# Designing a minibinder against an EfeO-type cupredoxin-like domain

The target is an EfeO-type cupredoxin-like domain-containing protein from Nitrospirota, and the sequence used here may be just one domain of it. The site spans strands and loops, with exposed hydrophobic side chains bordered by polar and charged ones. All structures and binding effects below are model predictions, not experimental findings.

Target sequence: MEAVTVEIRSRMFIPQHIQLHRNRKTVLRFRNYDTELHTVAAKELFLSPDLNVGGNGAPEFGPDGLKRVIIPPDGLIEFQFTPTRTGTFPYLCDMPGHDMKAVMTVE

Starting binder, 92 residues: NKKKEEVKEEFIKKISEAIERAKKEEGKISFKEFVEEGIEEFAKQFRKITNDEELIKKNVDVLRRHGEEFKPETLKNVFIAFVDVFVEKVNF

Predicted starting complex, target first:
């Protein structure tokens, strides 16, 4: 199992580029150190059939399932999954005006 | 002197009742009223377990700033997530 933590500070994902490995059980954490709320919207991640979401998140569902997870100030969310497709997959905070984008790569 | 768990449970109960009222045709609550009701209940419950008015105000300000940006069911989940974090931070 590999563990990766992304910090959210000053409306940035830190780091903005993370690398994961195909067929490796993964815990991906987002820690919100900002004093405002943020979201994680990750289309490809949310299509993972084995995805488990934990921590202090507020899920939002759309017609196709999980759309995003909202993280309060000082909150932590955890995504547990096993990536099965290689590629470069973007994710973002979609709060208006935040302009926060990042990528995860799976090799 | 209520336990953090009782405050959390009571808040979840109250916000769940508020969203159900907002959904019914009888006794309709406007979306803005639901947001303000949730904020007032958050502050009320947490004053039972902390005197840290700045921490309460910080959370209330965020909820008020963003509350109307979410669909009602999502906003309920947001309120619950804020309570979850807040209870972890407060000692009494």

The starting binder uses helix 3, helix 4 and the loop between them. Its V62, H66, F70 and F82 surround target L37, helix 4 runs across target A58 and P72, and binder K58 and K89 form salt bridges with target D74. Each trial changes the parent, meaning the best design so far, and is compared with it.

## Helix 3 and the L37 patch

In trial 1, H to Q at position 66 plus K to F at position 76 appears to have no real effect on predicted binding. The histidine rests against target L37 and M95. The glutamine trades M95 for E36 and adds a hydrogen bond to the L37 backbone. Position 76, in helix 4, has no lasting contact either way. The parent stays.

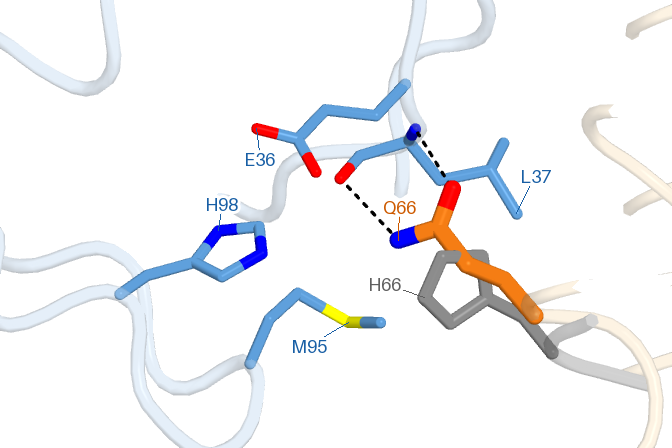
H to Q at position 66, with the old side chain in gray, the new one in orange, and target E36, L37, M95 and H98 in blue. In every panel, a dashed line is a polar contact in that particular model; only those that persist from model to model count as bonds in the text.

Trial 2 combines I to L at position 19, R to K at position 65 and H to Q at position 66, and the predicted call is improved binding. This time Q66 makes the backbone hydrogen bond and keeps target M95. Binder E69 also settles against target M95 and P96, and binder F70 reaches target R68. L19, in helix 1, and K65 have no steady contact. The broader coverage may explain the gain, but no single change can take credit. All three carry forward.

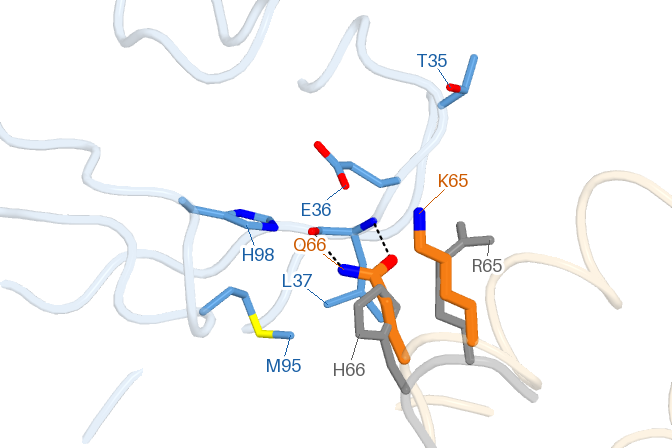
H to Q at position 66 and R to K at position 65, with target T35, E36, L37, M95 and H98.

## Helix 2 and the start of helix 4

So here's the deal with trial 3, V to L at position 35 plus N to R at position 77: it is predicted to bind better. Position 35, in helix 2, stays off the target. In helix 4, N77 touches target A58 and hydrogen bonds to the P59 backbone. The longer arginine gives up that bond and lies along A58, P59 and F61. Either change could be responsible, and both are kept.

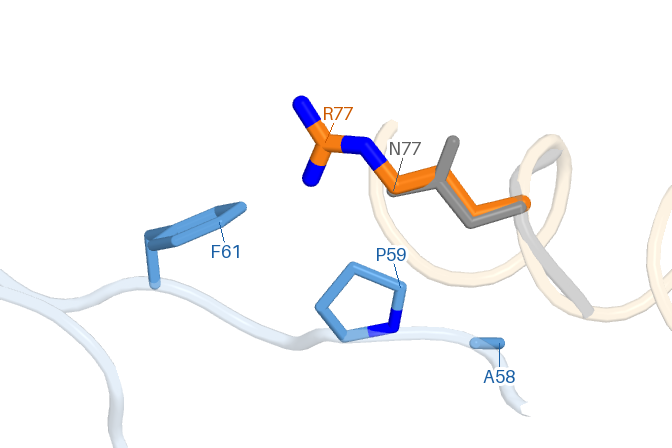
N to R at position 77, with target A58, P59 and F61.

The trial 4 variant, F to K at position 31, is a stronger predicted binder than the parent. Neither side chain at this helix 2 position holds a contact with the target, so the interface doesn't explain the result. An effect on the binder's own fold or surface is possible. K31 joins the parent.

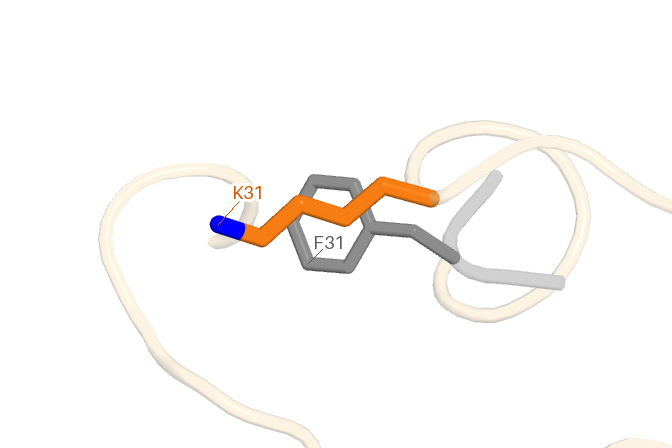
F to K at position 31, with no target residue close enough to draw.

## Around L37 and P72

With V to Y at position 62, Q to F at position 66 and D to V at position 84, the trial 5 binder is predicted to bind far less tightly. Y62 picks up target E36 and a hydrogen bond to the L37 backbone, but leaves P73. F66 cannot make glutamine's hydrogen bond and only grazes target M95. In helix 4, V84 touches target N56 where aspartate hydrogen bonded to it. Crowding in helix 3 and lost polar contacts are both plausible causes. The changes are dropped.

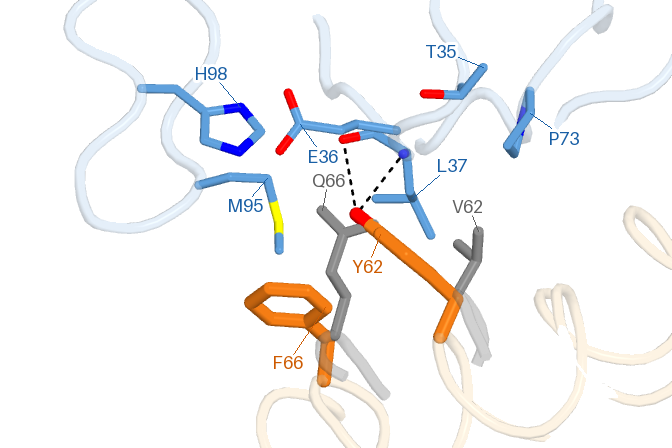
V to Y at position 62 and Q to F at position 66, with target residues including E36, L37, P73 and M95.

In trial 6, V to E at position 62, E to R at position 69 and F to N at position 82 appear to impair predicted binding severely. The binder shifts on the target. E62 and N82 both lose target L37 and P73, while R69 leaves M95 and P96 to hydrogen bond with the backbone of S48 and V53. Making two hydrophobic contacts polar at once may loosen the hold on L37, though the charge reversal could matter too. None is kept.

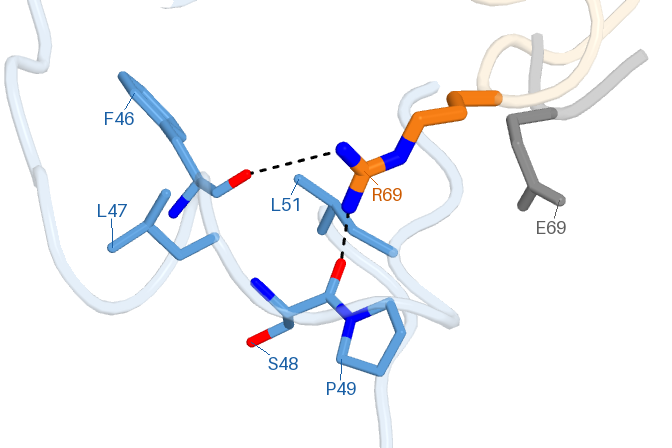
E to R at position 69, with the old binder laid onto the new pose, near target F46, L47, S48, P49 and L51.

Trial 7 is A to S at position 81, and predicted binding is essentially unchanged. This helix 4 alanine sits against target G57, A58 and P72. Serine keeps P72 and swaps the other two for a hydrogen bond to the N56 backbone, apparently an even trade between small side chains. The parent keeps alanine.

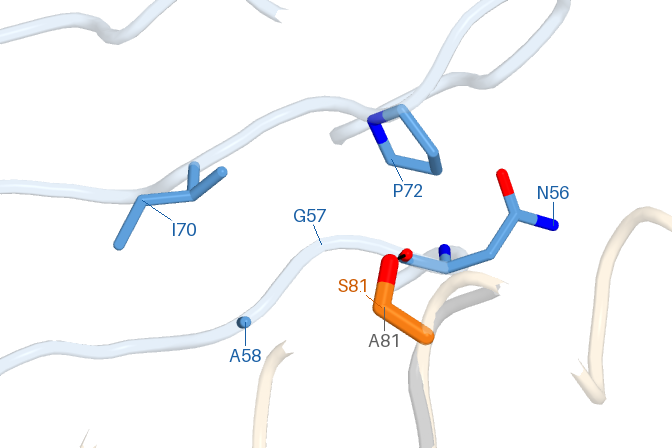
A to S at position 81, with target N56, G57, A58, I70 and P72.

## The binder's loop and helix 4

Trial 8 pairs F to L at position 70 with R to E at position 77, and it is predicted to bind about the same. In the loop, F70 spans target L37, R68, I70 and M95, whereas leucine just brushes the first three. E77 retains target A58 and P59 but loses F61. That suggests a positive charge isn't essential at 77. The parent stands.

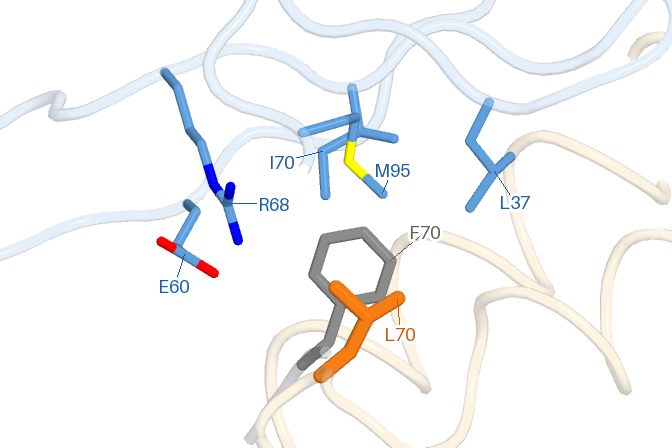
F to L at position 70, with target L37, E60, R68, I70 and M95.

The trial 9 variant, F to S at position 82, is much like the parent in predicted binding. Phenylalanine covers target L37, P72 and P73, while serine hardly reaches P72. Binder V78 now contacts L37, which may compensate. Losing this ring is therefore unlikely to explain trial 6 by itself. F82 stays.

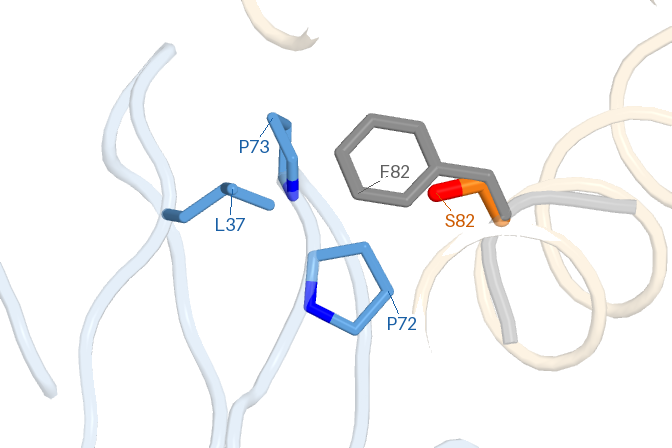
F to S at position 82, with target L37, P72 and P73.

With F to I at position 70, F to Y at position 82 and K to R at position 89, the trial 10 binder is expected to bind less tightly. Y82 preserves the phenylalanine's contacts, and R89 preserves the salt bridge to target D74. The new isoleucine, however, touches only the target's own I70, losing L37, R68 and M95. That makes it the main suspect, although it isn't tested alone. The changes are discarded.

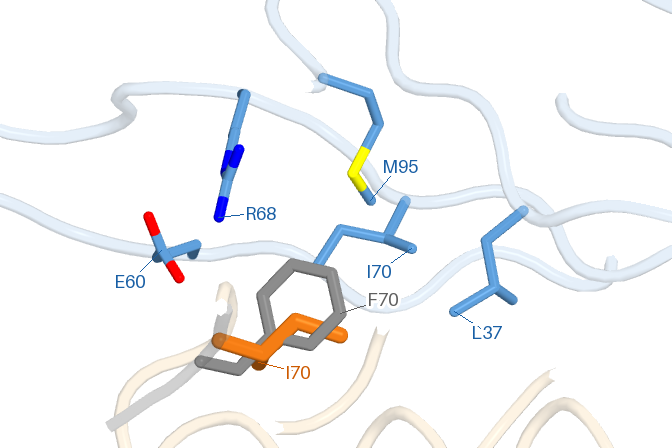
F to I at position 70, with target L37, E60, R68, I70 and M95.

In trial 11, F to Y at position 70 appears to weaken predicted binding. Tyrosine holds on to target L37 and I70 but loses R68 and M95, and binder D84 loses its hydrogen bond to target N56. The added hydroxyl may fit this largely hydrophobic patch poorly. Since the smaller leucine is tolerated in trial 8, shape and polarity probably matter more than the amount of contact. F70 remains.

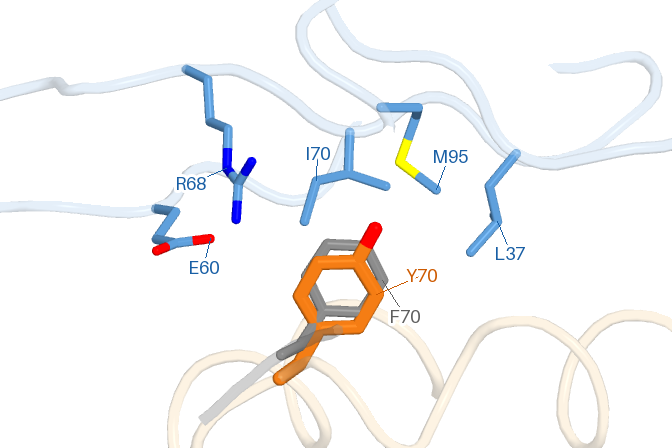
F to Y at position 70, with target L37, E60, R68, I70 and M95.

## Contacts along helices 3 and 4

For trial 12, K to E at position 65, the predicted call is no real change. The lysine only skims target E36, and glutamate has no lasting contact. This spot in helix 3 seems too peripheral for charge to matter much. The parent keeps K65.

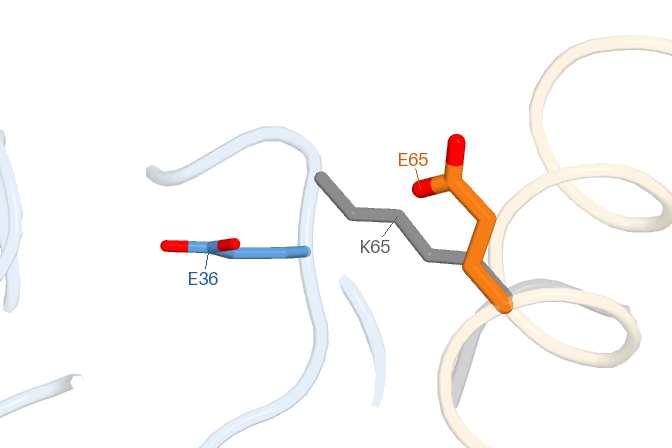
K to E at position 65, with target E36.

Here's the deal with trial 13, V to S at position 62 plus V to T at position 85: modelled binding is about the same. S62 still touches target P73 and replaces side-chain packing against L37 with a hydrogen bond to its backbone. T85, shaped much like valine, keeps target P72 and D74 but loses N56. Small polar residues seem acceptable here, though neither is adopted.

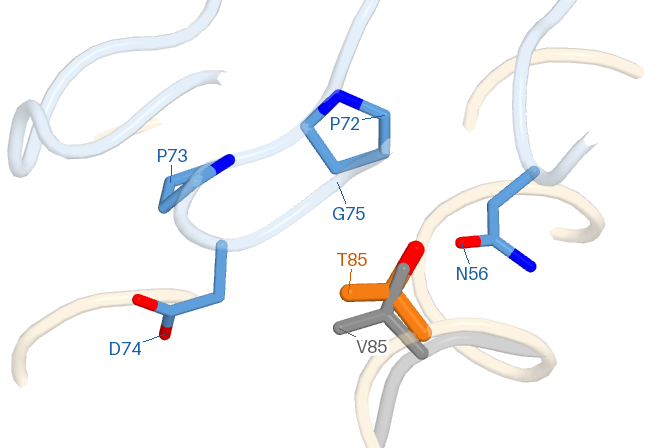
V to T at position 85, with target N56, P72, P73, D74 and G75.

The trial 14 variant, R to N at position 77, is a predicted match for the parent. The original asparagine regains its hydrogen bond to the target P59 backbone and gives up F61. With this change isolated, arginine looks unnecessary, so the gain in trial 3 may owe something to L35 or to the combination. R77 stays.

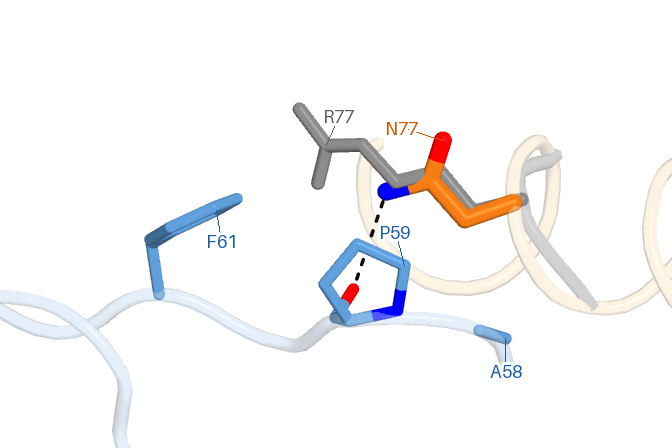
R to N at position 77, with target A58, P59 and F61.

With Q to L at position 66, E to V at position 69 and V to S at position 85, the trial 15 binder is predicted to bind far less tightly. The model finds no reliable placement for it, so there are no new contacts to read. In the parent, Q66 bonds to the target L37 backbone, E69 lies against M95 and P96, and V85 covers N56, P72 and D74. Leucine's side chain cannot form that bond, but any of the three changes could contribute. All are dropped.

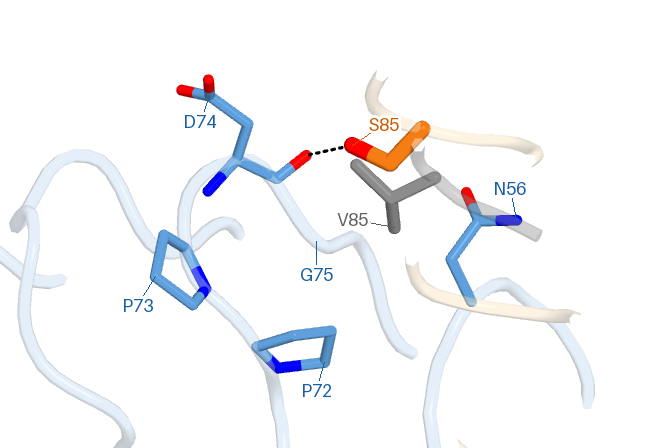
V to S at position 85, with target N56, P72, P73, D74 and G75.

In trial 16, K to S at position 58 appears to leave predicted binding about where it is. Serine loses the salt bridge from helix 3 to target D74 and makes no steady contact of its own. Binder K89 still pairs with D74, which may be enough. The parent is retained.

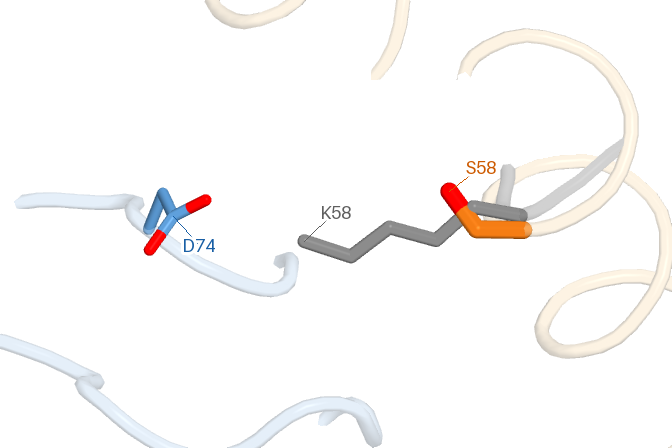
K to S at position 58, with target D74.

## What this target wants from a binder

The best design comes from trial 4 and carries L19, K31, L35, K65, Q66 and R77. It has a confidently modelled interface and is predicted to bind far better than the start.

Final sequence: NKKKEEVKEEFIKKISEALERAKKEEGKISKKEFLEEGIEEFAKQFRKITNDEELIKKNVDVLRKQGEEFKPETLKRVFIAFVDVFVEKVNF

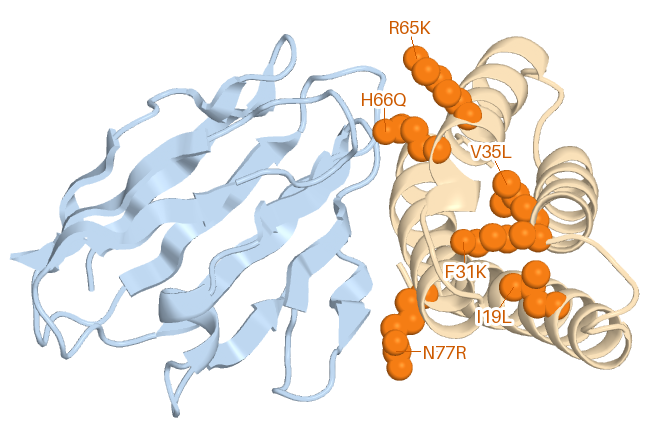
The final complex, with the target in pale blue, the binder in pale orange and the side chains that differ from the start as orange spheres.

The predictions favor a binder that surrounds target L37 and extends to I70, P72, P73 and M95. At binder position 70, they favor phenylalanine, with leucine tolerated in one pairing. They also favor keeping Q66, which bonds to the L37 backbone, and E69 beside M95 and P96. Every variant replacing either fares far worse, though always with other changes present.

Small side chains suit binder positions 62 and 81, and valine or threonine suits 85. Binder D84 and K89 supply polar contacts to target N56 and D74, but neither is tested alone. Positions 58, 65, 77 and 82 each accept a quite different residue in isolation. Away from the interface, lysine is favored over phenylalanine at 31.

The predictions argue against tyrosine at 70 and, less certainly, isoleucine there. They also warn against combinations that put large or charged residues at 62 or hydrophobic ones at 66.